The starting design was a 120-residue nanobody (VHH) modelled against PRTRC system protein C from Betaproteobacteria.

Target sequence: MSLTPVAVRRIFIYNGRTLPDPDPQMAPEAVKQFYSAIHADLTNAAVEGGNFEGDTQTYEFRRGVGTKG

Starting design: QVQLVESGGGMVQPGGSLRLSCAASGFTFSDAALSWVRRAPGKGPEWVSVIDKDGTRTDYADSVKGRFTISRDNAKNTLYLQMNSLKPEDTALYYCAKITIIDDELDIYWGQGTQVTVSS

Here is the predicted structure of the unmutated complex.
């Protein structure tokens, strides 16, 4: 699983907590589903962000208002 | 030390079935959420399925829904994946993964994988 030659670091934010990237080639939707194992409400969450801040790409998993209130 | 050992892979014809096992040791199995992830040749990892620590909630990737069933036996420290109606596109190295939170620290561990090959 060492196919990430660029120095891009990804982080995933859920409820103010940083979740580690399980694999840099895993699509963000798959990462969300992976973490739904310990955070059940991620099943209905949206993946937002993907913007770069320096060498870090930040995604956020957001639930509630946009999906089921 | 945490150990996850996958087994049960092999070669099978399309339409066949396999049951994968993931034997766990070195941690309290009943405290861990568990997942199956696969990596097909030339592709990145694909999430397959997830099961919560007590087995009451499961979910699946759309590509395997209705064909694969995740389960766990906490008395035997073993995670399972029953794979039915296998297709060539299911060919992949299958990993189990453990996710847990201990003292506000997130732990993710991977097995070494078991190969599934579906060939006509």
């Amino acid at each position: 699983m060492s196919l990430t030659p660029v120095a891009v670091r990804r982080i995933f934010i859920y409820n103010g907590r940083t979740l580690p990237d399980p694999d840099p080639q895993m699509a963000p939707e798959a990462v969300k589903q992976f973490y739904s194992a310990i955070h059940a409400d991620l099943t209905n969450a949206a993946v937002e962000g993907g913007n770069f801040e320096g060498d870090t790409q930040t995604y956020e998993f957001r639930r509630g208002v946009g999906t089921k209130g | 030390q945490v150990q996850l050992v996958e087994s049960g892979g092999g070669m099978v014809q399309p339409g066949g079935s396999l049951r994968l096992s993931c034997a766990a040791s070195g941690f309290t199995f009943s405290d861990a959420a568990l997942s199956w992830v696969r990596r097909a040749p030339g592709k990145g990892p694909e999430w397959v399925s997830v099961i919560d620590k007590d087995g009451t909630r499961t979910d699946y990737a759309d590509s395997v829904k209705g064909r694969f069933t995740i389960s766990r036996d906490n008395a035997k420290n073993t995670l399972y994946l029953q794979m039915n109606s296998l297709k060539p596109e299911d060919t992949a190295l299958y990993y189990c993964a453990k996710i847990t939170i201990i003292d506000d620290e997130l732990d993710i561990y991977w097995g070494q994988g078991t190969q599934v090959t579906v060939s006509s």

Every gain, loss or lack of change described here was computed rather than measured, as were the structures. Numbering is sequential along each chain and follows no antibody scheme.

The nanobody lay against a helical stretch of the target, surrounding target F34 with S35 of CDR1, framework residues V37, W47 and W110, and CDR3 residues A97, I99 and I108. On one side, binder R39 formed a salt bridge with target D23 and a hydrogen bond to target Q25. On the other, R57 of CDR2 hydrogen-bonded to the helix backbone. CDR3 also reached target R17, L19, P20, Y35 and I38.

## Design 1: R57T

Binder R57, which hydrogen-bonded to the backbone of target S36 and A37 and rested against A40, was changed to threonine. Predicted binding was much weaker, and the starting sequence remained the working design. The variant could not be placed reliably on the target. Threonine is probably too short to reach the backbone carbonyls that arginine engaged.

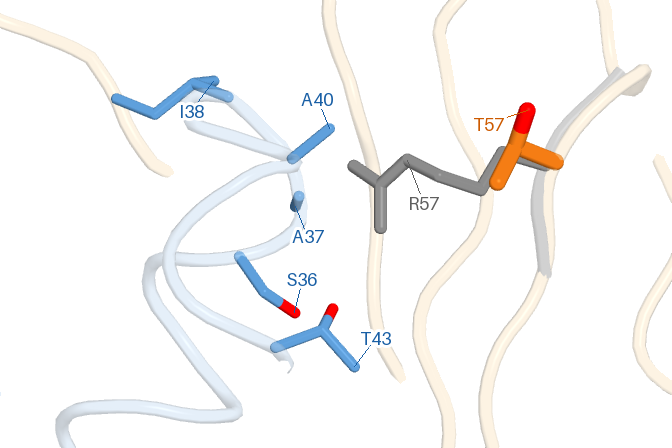
R57T laid onto the earlier pose near target S36, A37 and A40, with the old side chain gray, the new one orange and target residues blue. The close-ups each come from a single predicted structure, whose polar contacts are dashed; the text goes by what most predictions agree on, which may be fewer bonds.

## Design 2: I101E

In CDR3, glutamate replaced I101, which had touched target I38. Predicted binding became stronger, and the edit was carried forward. Binder E101 made no persistent target contact, while binder L106 gained one with target I38. A charged side chain may suit this peripheral position better than a hydrophobic one, although the contacts did not establish the cause.

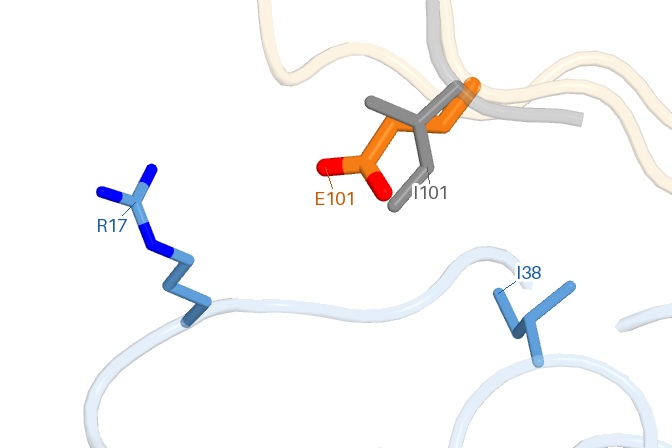
I101E with target R17 and I38.

## Design 3: S35Y/R57H

Tyrosine replaced binder S35, which lay against target F34, and histidine replaced binder R57, the partner of target S36, A37 and A40. The pair gave far weaker predicted binding and was dropped. No dependable pose emerged. Tyrosine may have crowded target F34, and histidine may have fallen short of the helix backbone, but their effects were not separated.

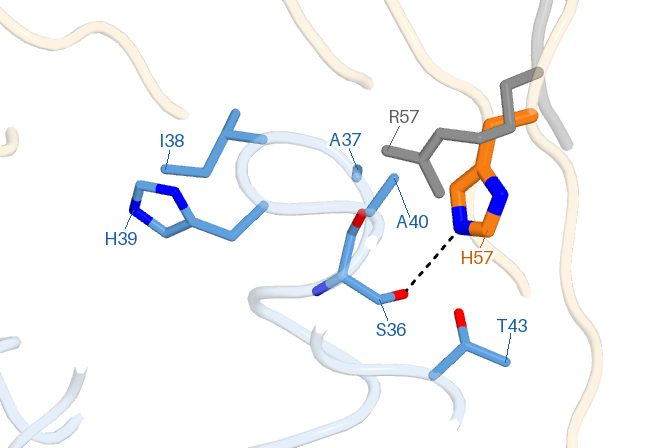
R57H with target S36, A37, I38, H39, A40 and T43.

## Design 4: A33S/V50T

Hydroxyl groups were introduced at binder A33, which touched target A37, and binder V50, which touched target F34 and A37. Predicted binding was essentially unchanged, and neither edit was kept. Both new residues met target A37, with the serine hydrogen-bonding to its backbone, but the threonine did not retain the contact with target F34. Binder V37 also lost target M26, and binder L106 and I108 lost target Y35. The added bond may have been offset by looser packing.

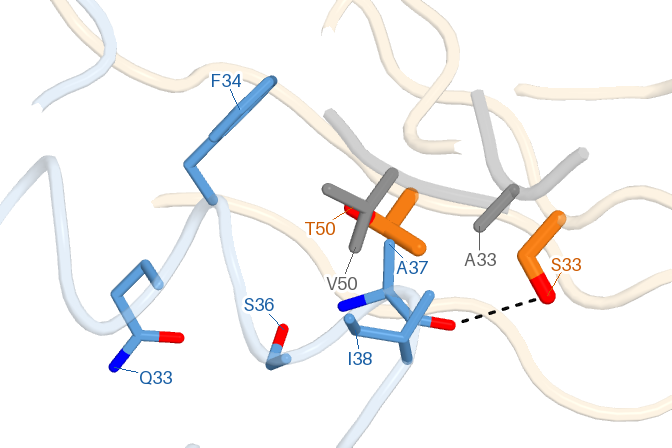
A33S/V50T with target Q33, F34, S36, A37 and I38.

## Design 5: L34F

L34 of CDR1, which only grazed target A37, became phenylalanine. Binding was predicted to be stronger, and the working design now carried L34F/I101E. The new ring had equally little contact with the target, so the interface did not explain the gain. This position usually faces the nanobody core, where a larger residue might steady CDR1.

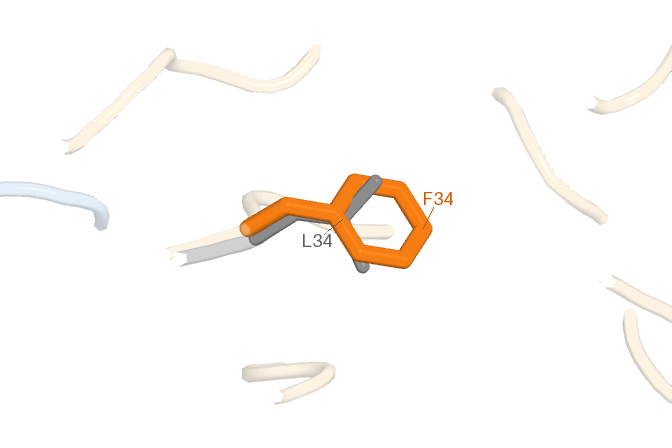
L34F, with no target residue close enough to be drawn.

## Design 6: R57Y/I108F

Aromatic residues replaced binder R57, which bonded to the target helix backbone, and binder I108, which contacted target P22, F34 and Y35. Predicted binding was weaker, and the working design stood. Binder Y57 lay against target S36 and A40 and hydrogen-bonded to T43, but lacked the backbone bonds. Binder F108 touched target P20 and P22 and no longer met F34 or Y35. Either loss could have contributed.

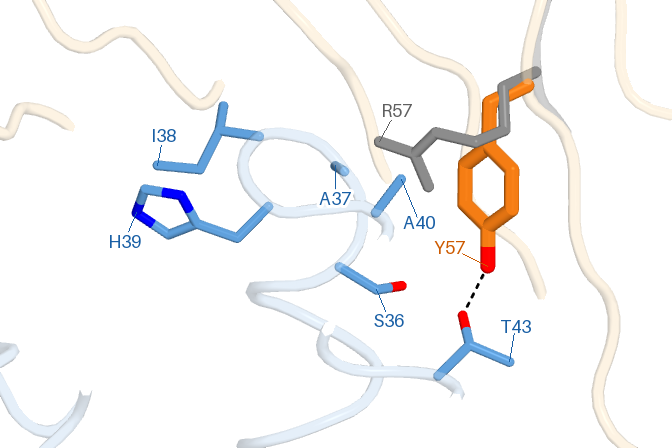
R57Y with target S36, A37, I38, H39, A40 and T43.

## Design 7: I99T

I99 of CDR3, in contact with target F34 and I38, was exchanged for threonine. The edit weakened predicted binding and was not retained. Binder T99 still touched target I38 but had lost F34, suggesting that a smaller, more polar side chain covered this hydrophobic patch less well.

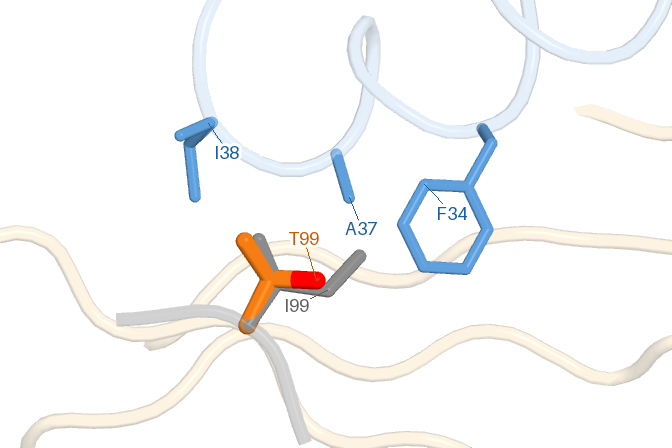
I99T with target F34, A37 and I38.

## Design 8: I51F

Phenylalanine replaced I51 of CDR2, which had only marginal contact with target A37. Weaker binding was predicted, so isoleucine stayed. The ring likewise only brushed the target, but binder R57 lost its hydrogen bond to the backbone of target A37. Extra bulk within the nanobody may have shifted CDR2 and the arginine with it.

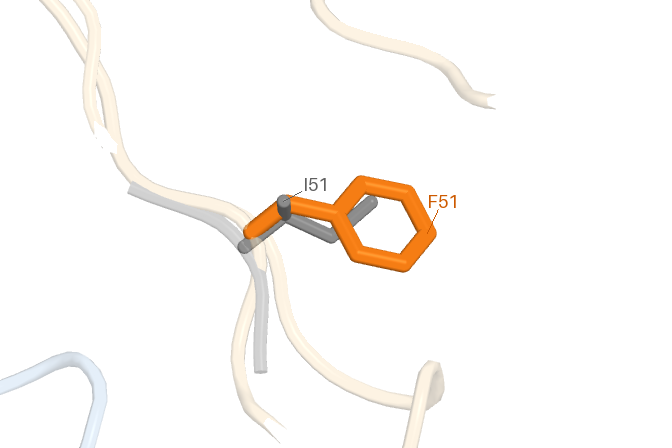
I51F, with no target residue near enough to show.

## Design 9: R57V

Valine was placed at binder position 57, where arginine bonded to the backbone of target S36 and A37 and touched A40. Predicted binding was weaker, and arginine was retained. Valine preserved only the contact with target A40, which suggested that nonpolar packing could not substitute for the hydrogen bonds.

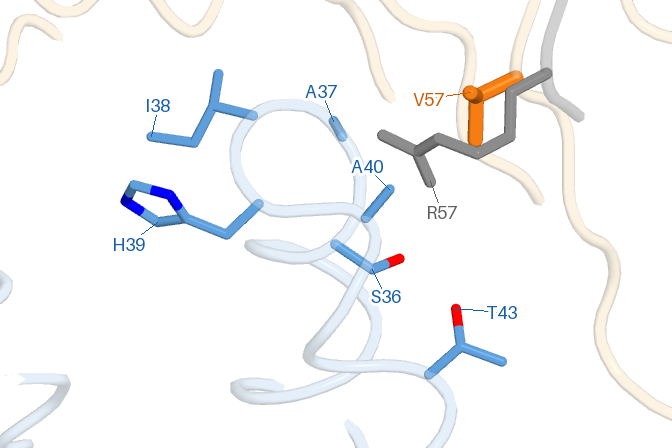
R57V with target S36, A37, I38, H39, A40 and T43.

## Design 10: D104Y/I108H

In CDR3, tyrosine replaced D104, which by now scarcely touched target R17, and histidine replaced I108, which sat against target P22, F34 and Y35. This design was set aside with weaker predicted binding. Neither new residue held a steady target contact, although binder I99 gained target Y35 and binder E101 hydrogen-bonded to target H39. Lost hydrophobic packing at position 108 was a plausible cause, but the edits were not tested separately.

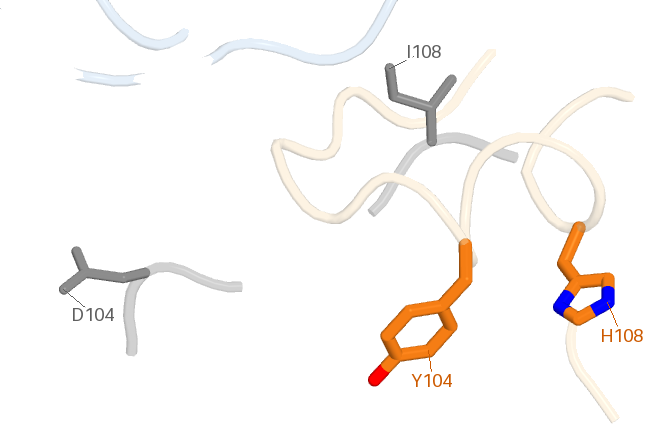
D104Y/I108H with the old binder laid onto the new pose and no target residue close enough to be drawn.

## Design 11: I99L

Binder I99, resting on target F34 and I38, was changed to its isomer leucine. Predicted binding stayed about level, and the working design kept isoleucine. Leucine contacted target F34, Y35, A37 and I38, and binder E101 gained a hydrogen bond to target H39. Either isomer apparently covered the patch adequately, and the added contacts brought no evident benefit.

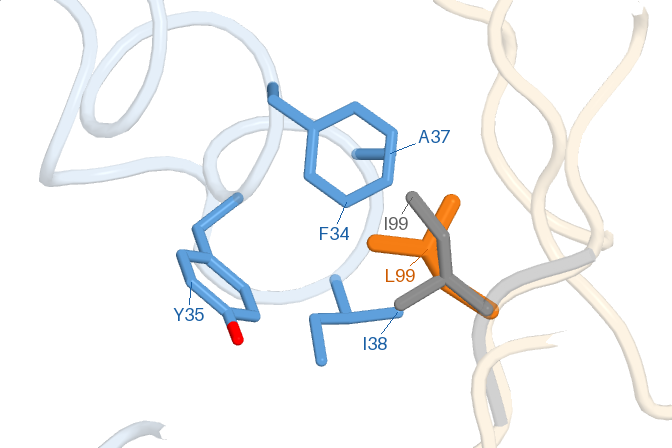
I99L with target F34, Y35, A37 and I38.

## Design 12: D104W

Tryptophan replaced binder D104, which made only glancing contact with target R17. There was no appreciable change in predicted binding, and the edit was left out. The indole lay against target R17. Such packing at the rim may have been worth about as much as aspartate's charge attraction to the arginine.

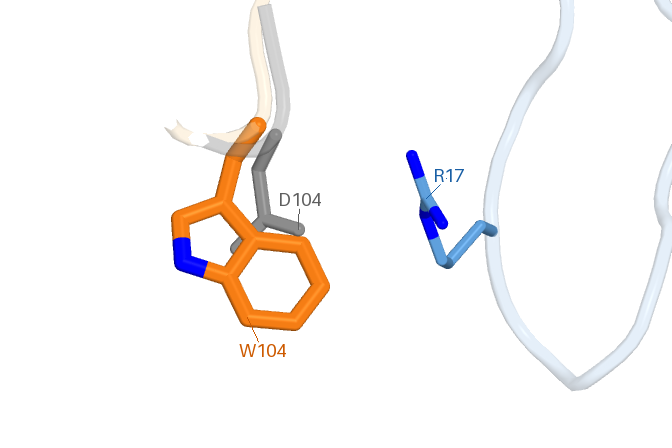
D104W with target R17.

## Design 13: T56G

T56 of CDR2, which had no lasting target contact, was reduced to glycine. Predicted binding was comparable, and threonine remained. Glycine also made no steady contact, so this side chain appeared dispensable despite being next to binder R57.

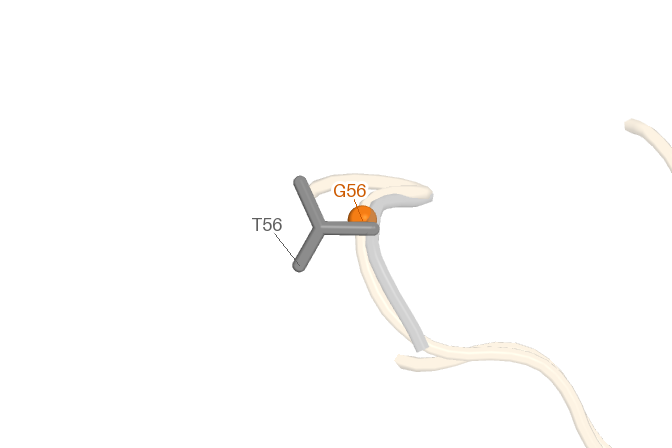
T56G, with no target residue near enough to show.

## Design 14: L106I/I108V

In CDR3, isoleucine replaced L106, which touched target P20 and Y35, and valine replaced I108, which touched target P22, F34 and Y35. Together they made predicted binding stronger, and both entered the working design. Binder I106 met target P20 and I38, while binder V108 kept target F34 and Y35. Binder I99 gained target Y35, and binder E101 bonded to target H39, but both contacts had appeared in designs 10 and 11 without an improvement. The pair may have let CDR3 settle more snugly, though neither edit could be credited alone.

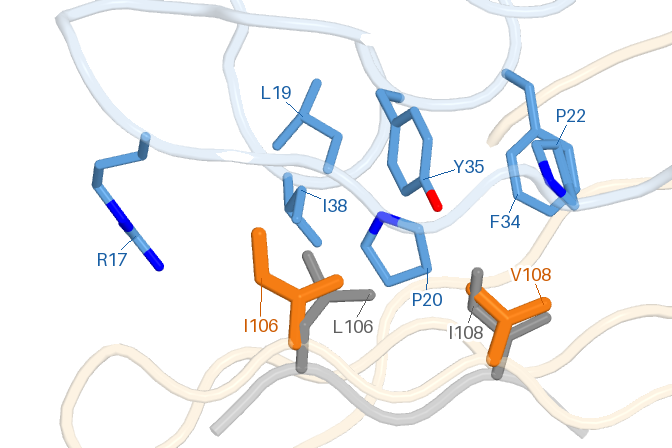
L106I/I108V with target R17, L19, P20, P22, F34, Y35 and I38.

## Design 15: D104W

Binder D104, now lying against target R17, was changed to tryptophan in the updated working design. Predicted binding hardly moved, and aspartate was kept. Tryptophan touched the same arginine, consistent with a tolerant position at the edge of the interface.

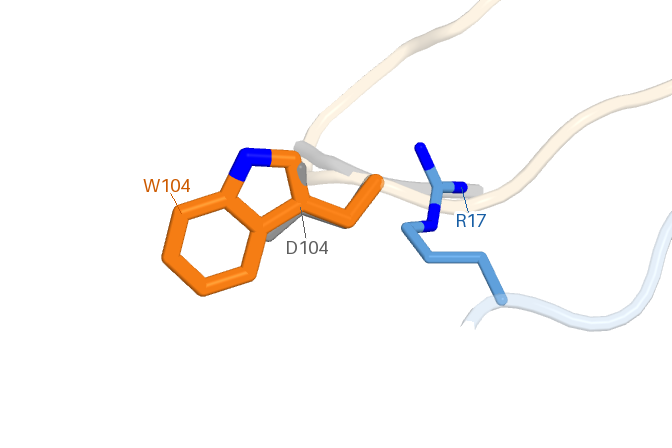
D104W beside target R17.

## Design 16: I106V

Binder I106, which contacted target P20 and I38, was shortened to valine. Similar binding was predicted, and the edit was not adopted. Valine touched target L19, P20, Y35 and I38, so a small adjustment of the loop may have compensated for the missing carbon.

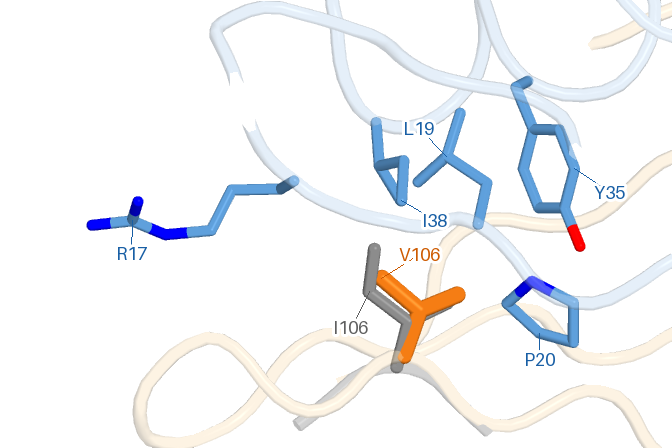
I106V with target R17, L19, P20, Y35 and I38.

## Design 17: S35R

Arginine replaced binder S35, which sat against target F34. Predicted binding became much weaker, and serine was retained. The complex could not be modelled with confidence. A long, charged side chain probably could not be accommodated in the close, largely nonpolar space around target F34.

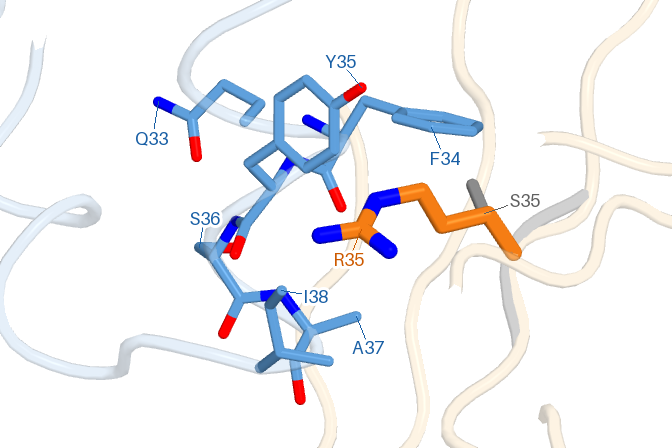
S35R laid onto the earlier pose, with target Q33, F34, Y35, S36, A37 and I38.

## The final design

The best design overall was design 14, which carried L34F/I101E/L106I/I108V.

Final sequence: QVQLVESGGGMVQPGGSLRLSCAASGFTFSDAAFSWVRRAPGKGPEWVSVIDKDGTRTDYADSVKGRFTISRDNAKNTLYLQMNSLKPEDTALYYCAKITEIDDEIDVYWGQGTQVTVSS

Its predicted binding was much stronger than that of the starting design, and its interface was modelled with confidence. The cluster around target F34 was preserved. Binder E101 formed a salt bridge with target R17 as well as the hydrogen bond to H39. Binder W110 bonded to the backbone of target P22 and lay against P22, M26 and F34.

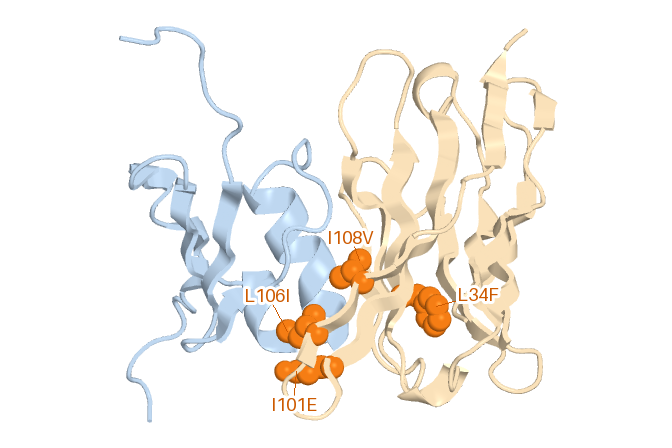
The final complex, with the target pale blue, the binder pale orange and the side chains that differ from the start as orange spheres.

## What the predictions favored

The predictions favored a close-fitting, mostly hydrophobic surface over target F34, Y35 and I38. On the binder, this meant a small residue at 35, isoleucine or leucine at 99, and isoleucine or valine at 106 paired with valine at 108. Framework V37, P45, W47 and W110 completed the surface, and R39 paired with target D23, although these positions were never varied.

Around that patch, the favored binder residues were arginine at 57 to reach the backbone of target S36 and A37, glutamate at 101 near target R17 and H39, and phenylalanine at 34, probably as internal support. Binder positions 56 and 104 tolerated the single edits tried.

The predictions argued against replacing binder R57, placing a large side chain at 35, enlarging 51 to phenylalanine or putting threonine at 99. Rings at 108 also looked unfavorable, though they were examined only alongside other edits.